Side-chain edits in a minibinder against a DUF2384 domain-containing protein

A serine near the start of a helix was the site's most distinctive residue, lying against both helices of the 91-residue starting minibinder. It belonged to the target, a DUF2384 domain-containing protein from Gemmatimonadota. All structures and binding effects were computed, not measured.

Target sequence: MIGQIAKPRKQAMGGIETAEALGGAAVLGKEVESEIDFVHLVQQGLPASAIDRLVDLGDLSPAELDEIIPRRTVSHARGRSRLSSELSDRVARAAGTIAFAHEVFGERVKANRWLRRSNRVLDDATPLSLLRSGSGAQLVETILTRIAYGVYS

Starting binder: MSKLERELQEQYQELQEFFDLFNAFNEEKNEAEKKNPGDKELRKKFKKIRKKLDKGFRKAVRPFIKNVFKEMDEEDDLLLDLDDDDLDDDQ

Structure prediction before any mutation:
Amino acid sequence: MIGQIAKPRKQAMGGIETAEALGGAAVLGKEVESEIDFVHLVQQGLPASAIDRLVDLGDLSPAELDEIIPRRTVSHARGRSRLSSELSDRVARAAGTIAFAHEVFGERVKANRWLRRSNRVLDDATPLSLLRSGSGAQLVETILTRIAYGVYS
Amino acid sequence: MSKLERELQEQYQELQEFFDLFNAFNEEKNEAEKKNPGDKELRKKFKKIRKKLDKGFRKAVRPFIKNVFKEMDEEDDLLLDLDDDDLDDDQ
């Protein structure tokens, strides 16, 4: 069954799908029904528990989380109830990209393994390490889209 | 917009152009293979073109990755700078 892989063209996760990956209203405290809803939520700040959802999505060790969010920033954020707007944006983008990988590969274990594999197309960087920046995450999503369309054989 | 941001945008646009080329290649390949099933010379030709496209993409992505690492440092600084509100609470 490969209908999932063949379907999305240039469709990384949007805000609604990212909100679901982060645990939906039960975690976020708010129903996200539109892209604008998600933009406003990120601007206001995600709950600090969104970091735990990111960790769960990628099965991230503390060292692997540090590749995405500096350790000092994680420690500071866990002492507050909500993340800053800037950190929320990074968490949302990383979570959306990991969730997109899950959808493209059709299973979590294979996708999460791919995220850790150094990749010659990425100049030997790992996809996981690229999630630290907005442009890095965009490239990972582009590679995932190419995989979904069967361009990588 | 900073020089780094501008370079990243231009570089990413070039990468997107490669993505469009891969899509166009795949569509043309699928059409040709439907019209000539089992044609080994056609398959060799498309394989050669695909290798050239892959090589070009890797060359285009390399400088983008270098700039992504620079962006990581700048985005980390933004995280620390924007948390200054906590310092005010301590005063």

Near that serine, S135, the binder's second helix covered the target's nonpolar V121, L130, L139 and I143, while acidic binder residues paired with target R90, R132 and R146. Each variant was made from, and compared with, the best design so far, called the reference. All edits were to the binder.

(1) With V61->A and D86->N, the binder was predicted to bind about as before. Alanine gave up valine's packing against target L139 and only grazed V121, while position 86 had no lasting target contact in either form. The starting design remained the reference.

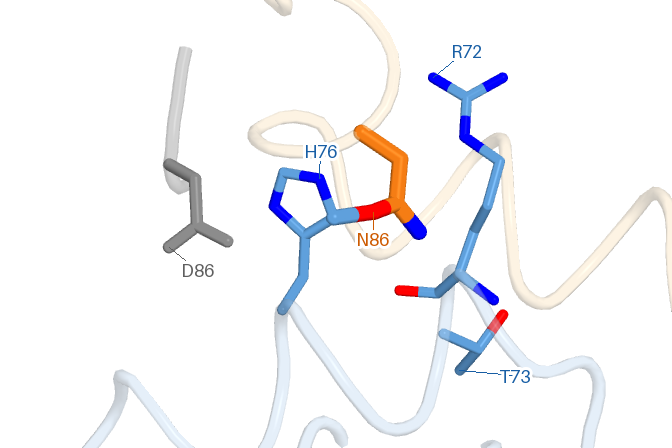
D86->N near target R72, T73 and H76 (blue), with the old side chain (gray) overlaid on the pose of the new (orange). Only one of the repeated predictions is pictured each time, with dashes for its possible hydrogen bonds; the text counts only contacts that most of the models share.

(2) For D54->E and L79->R, the computed binding verdict was strongly unfavorable. D54 had formed a salt bridge with target R146, and L79 had rested against target E86, L87 and R90. The variant could not be placed reliably; arginine beside R90 may have been repelled, or the longer acid may have fitted poorly.

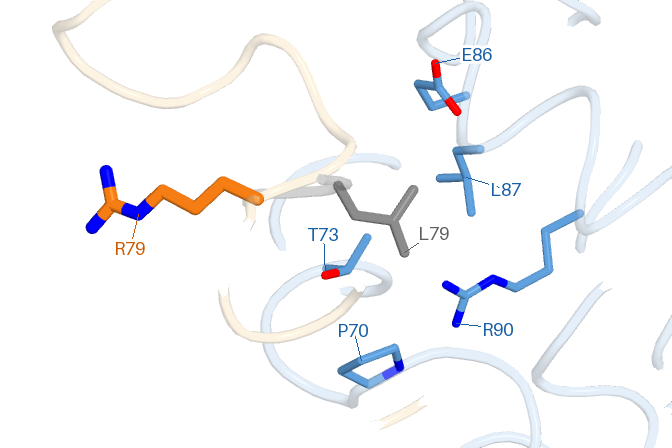
L79->R, overlaid on the earlier pose, with target E86, L87 and R90.

(3) The modelled grip of the E71->Y, L79->S variant was far looser. E71 had hydrogen-bonded to target S133 and S135, and no dependable binding arrangement remained. A bulky ring may have disrupted those bonds, and serine offered little of leucine's nonpolar surface.

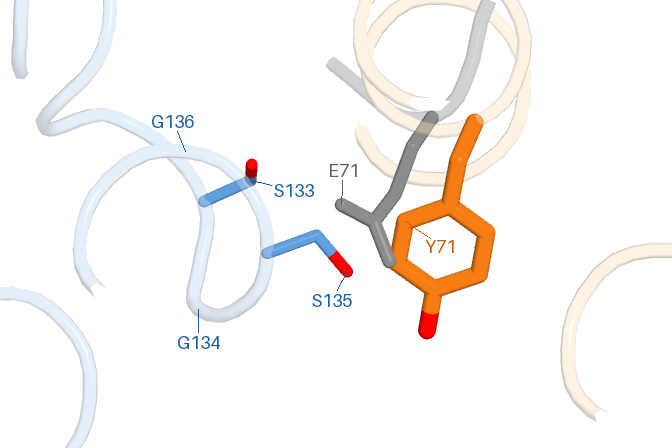
E71->Y with target S133, G134, S135 and G136.

(4) Introduced together, D54->L and I65->E were a large setback for predicted binding, leaving the binder's placement uncertain. Leucine could not keep the salt bridge to target R146. I65 had lain against target D123, L130 and L139, where glutamate would probably bury a charge beside another acid.

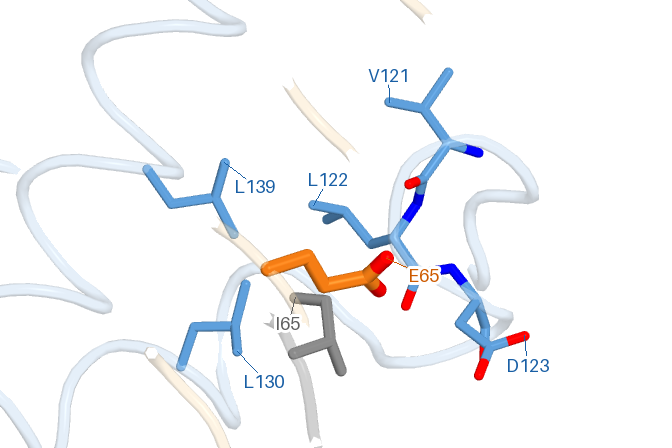
I65->E with target D123, L130 and L139.

(5) The next variant carried F19->H and D83->E; predicted affinity increased. Histidine kept phenylalanine's contact with target T145 and exchanged R146 for Y149. D83 had only brushed target H76, whereas E83 packed against it and formed hydrogen bonds, plausibly helped by its longer reach. Elsewhere, binder Y12 lost its hydrogen bond to target T142. Neither edit was tested alone, and both entered the reference.

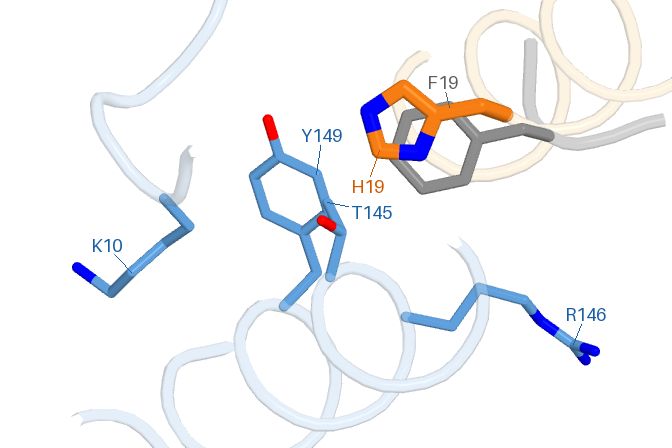
F19->H with target T145, R146 and Y149.

(6) Computed affinity after N30->I and M72->Y was greatly reduced. N30 had scarcely reached target S153, while M72 had nestled against target L130 and R132. No trustworthy complex emerged, perhaps because a rigid ring could not fit where flexible methionine had.

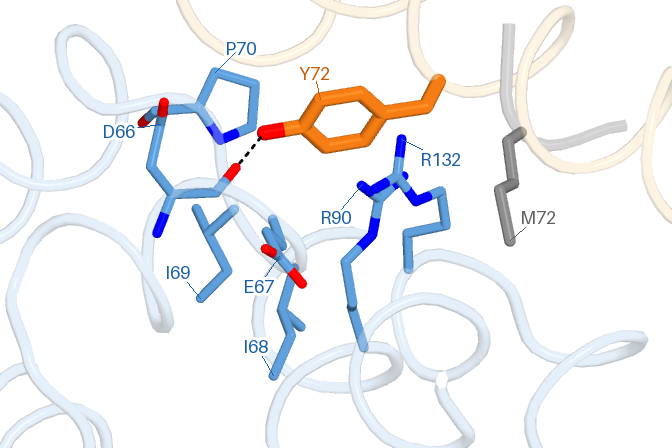
M72->Y with target P70, R90 and R132.

(7) With Y12->F and L82->A, the binder was expected to bind more avidly. Position 12 still touched target Q138, and position 82 still touched target E86. Binder E83 gained a hydrogen bond to target T73. The tyrosine hydroxyl seemed dispensable, but the contacts did not clearly explain the gain or assign it to either edit. Both were carried into the reference.

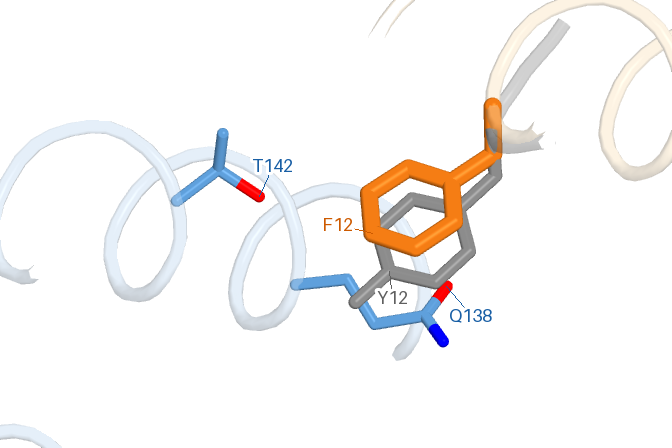
Y12->F with target Q138 and T142.

(8) For N23->D and V68->A, the predicted binding verdict was unfavorable. Position 23 skimmed target Y149 before and after. V68 had sat snugly against target S135 and G136, which alanine hardly reached, and binder I65 lost contact with target L130. An underfilled interface was a plausible cause.

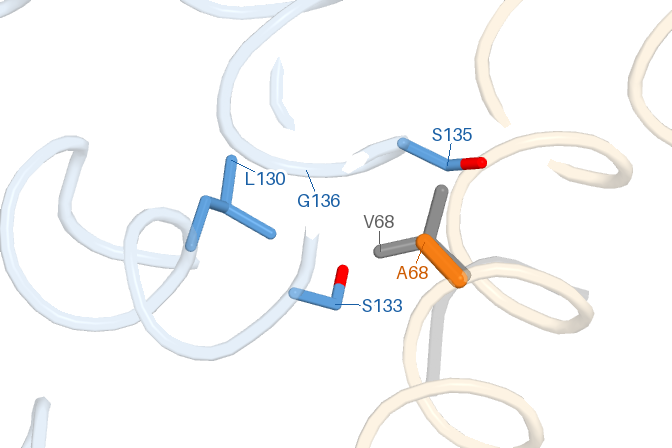
V68->A with target L130, S133, S135 and G136.

(9) The modelled grip of the F64->Y, D73->E variant was about as tight as before. Tyrosine preserved the packing against target S135 and L139 and added a hydrogen bond to the S135 backbone; position 73 made no sustained contact. Lost packing at binder V61 and I65 may have offset the new bond. Neither edit was kept.

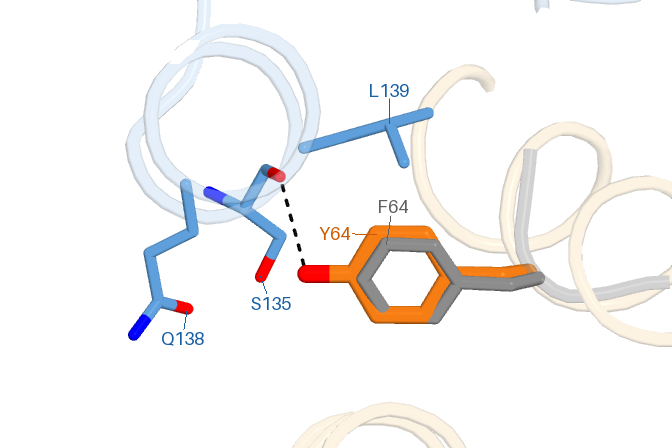
F64->Y with target S135, Q138 and L139.

(10) Introduced into the reference, H19->N and L87->M were roughly neutral for predicted binding. Asparagine traded packing against target Y149 for a hydrogen bond to the T142 backbone, and methionine leaned on target H76 as leucine had. Both positions appeared to allow some variation, and the reference stood.

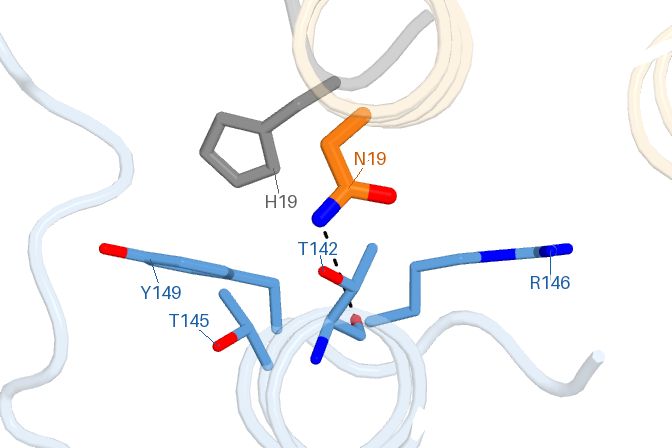
H19->N with target T142, T145, R146 and Y149.

(11) This variant combined V68->A and L79->I; computed affinity fell sharply. Alanine again made only glancing contact around target S135. Isoleucine retained target E86, L87 and R90 and added T73, but binder F57, V61 and I65 each lost some packing. The larger drop than in variant 8 suggested that isoleucine's branching near the backbone suited position 79 poorly.

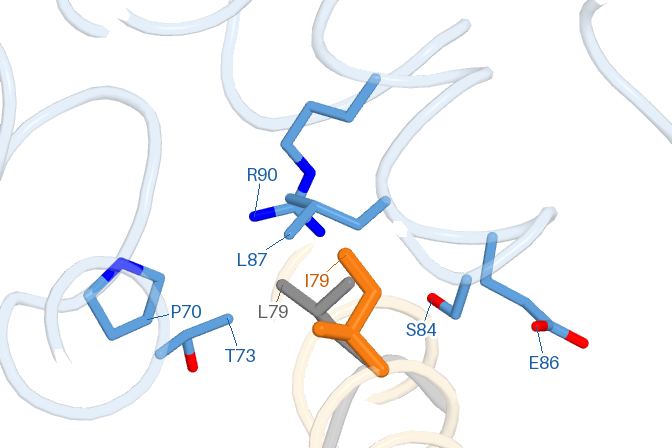
L79->I with target T73, E86, L87 and R90.

(12) Predicted affinity after F64->Y and E71->Q was much reduced. Y64 made the same contacts as in variant 9, where it had been tolerated, making E71->Q the likelier cause. Glutamine kept the hydrogen bonds to target S133 and S135 but no longer packed against them. A negative charge may have mattered here, since the exposed backbone NH groups at the start of a helix favor carboxylates.

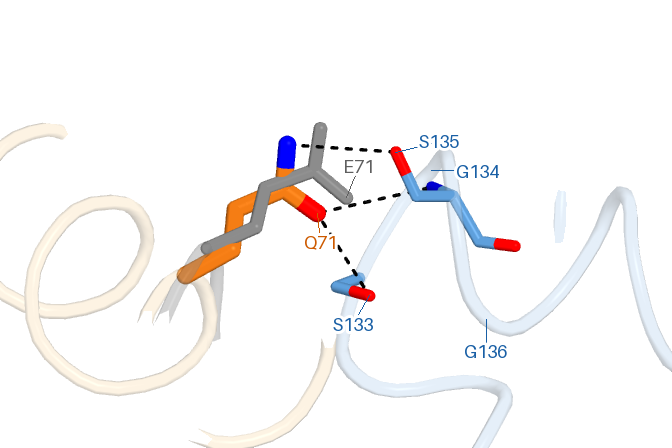
E71->Q with target S133, G134, S135 and G136.

(13) With F57->W and D76->E, the binder was predicted to bind less avidly. Tryptophan hydrogen-bonded to the target's V121 backbone and reached L139, but lost phenylalanine's contacts with T142 and R146. E76 touched target P70 instead of pairing with R90 and R132, and binder D54 lost its salt bridge to target R146. The broken charge pairs may have outweighed the gains.

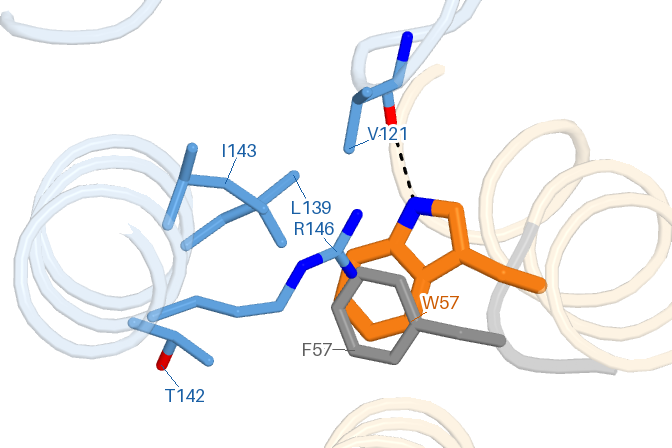
F57->W with target V121, L139, T142, I143 and R146.

(14) For L8->F and L87->Q, the modelled binding verdict was strongly unfavorable. Phenylalanine met target S135 as leucine had, whereas glutamine lost leucine's hold on target H76. Binder R50 also approached the like-charged target R146. These modest changes did not fully explain so large a loss.

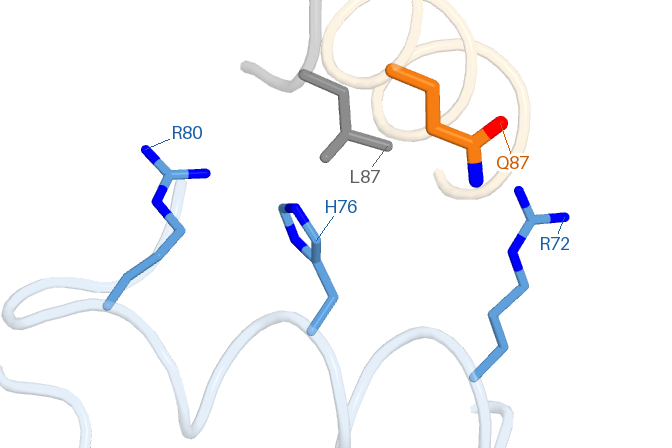
L87->Q with target R72, H76 and R80.

(15) The computed grip of the V68->L, E83->V variant was far looser. Leucine kept valine's contacts with target S135 and G136, although neighboring binder I65 lost some packing. V83 still touched target H76 but forfeited glutamate's salt bridge to R72 and hydrogen bond to T73. Both the polar losses and crowding at position 68 could have contributed.

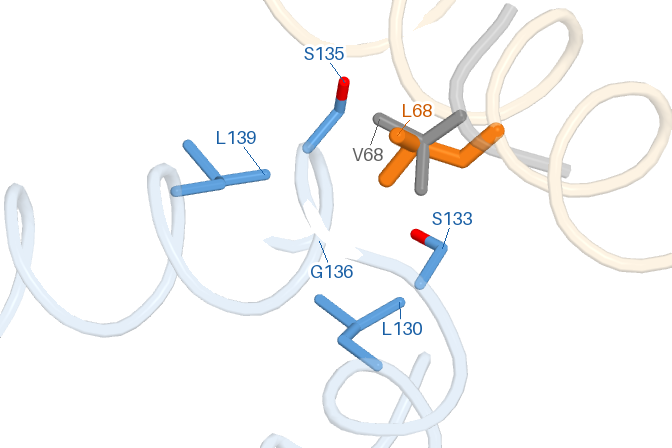
V68->L with target L130, S135, G136 and L139.

(16) Introduced together, V68->E and E71->Y were a large setback for predicted binding. E68 replaced valine's packing with hydrogen bonds to target S133 and S135, the former partners of E71, while Y71 made no stable contact. Binder L8 also slipped off target S135. An acid one helical turn earlier apparently could not replace the original pair.

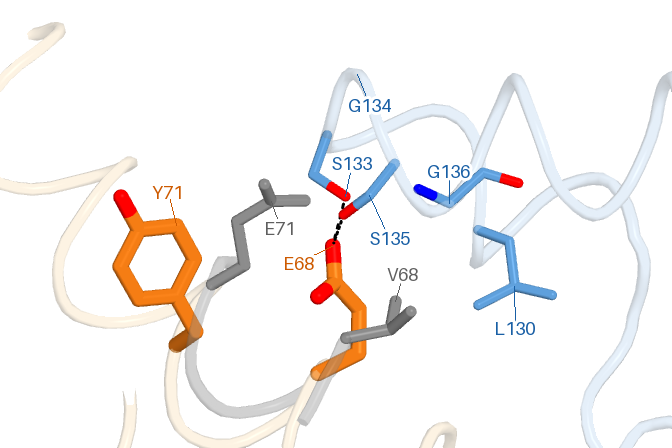
V68->E and E71->Y with target S133, G134, S135 and G136.

The best design was variant 7, carrying Y12->F, F19->H, L82->A and D83->E. It was predicted to bind far better than the starting design.

Final binder: MSKLERELQEQFQELQEFHDLFNAFNEEKNEAEKKNPGDKELRKKFKKIRKKLDKGFRKAVRPFIKNVFKEMDEEDDLLLDAEDDDLDDDQ

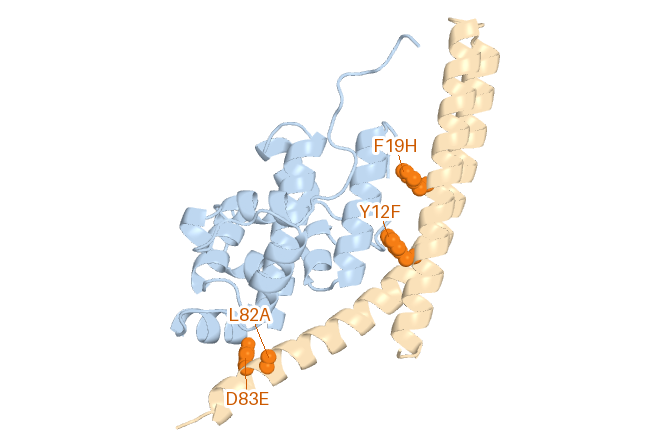
The final complex, with the target pale blue, the binder pale orange and side chains differing from the start as orange spheres.

The predictions favored a nonpolar stripe of binder F57, V61, F64, I65, V68 and M72 across the target surface around V121, L130, S135, L139 and I143, with leucines at binder positions 79 and 87 farther along. They also favored precisely placed acids: D54 at target R146, E71 at target S133 and S135, D76 at target R90 and R132, and E83 at target R72, T73 and H76. The best design had phenylalanine at position 12 and alanine at 82. Position 19 accepted histidine or asparagine, 61 alanine, 64 tyrosine and 87 methionine.

Because edits came in pairs, these individual preferences remained inferences. The predictions argued against resizing V68, putting charge at 65, 68 or 79, enlarging 57 or 72, reshaping L79, making 87 polar, and neutralizing or lengthening the paired acids of the final design.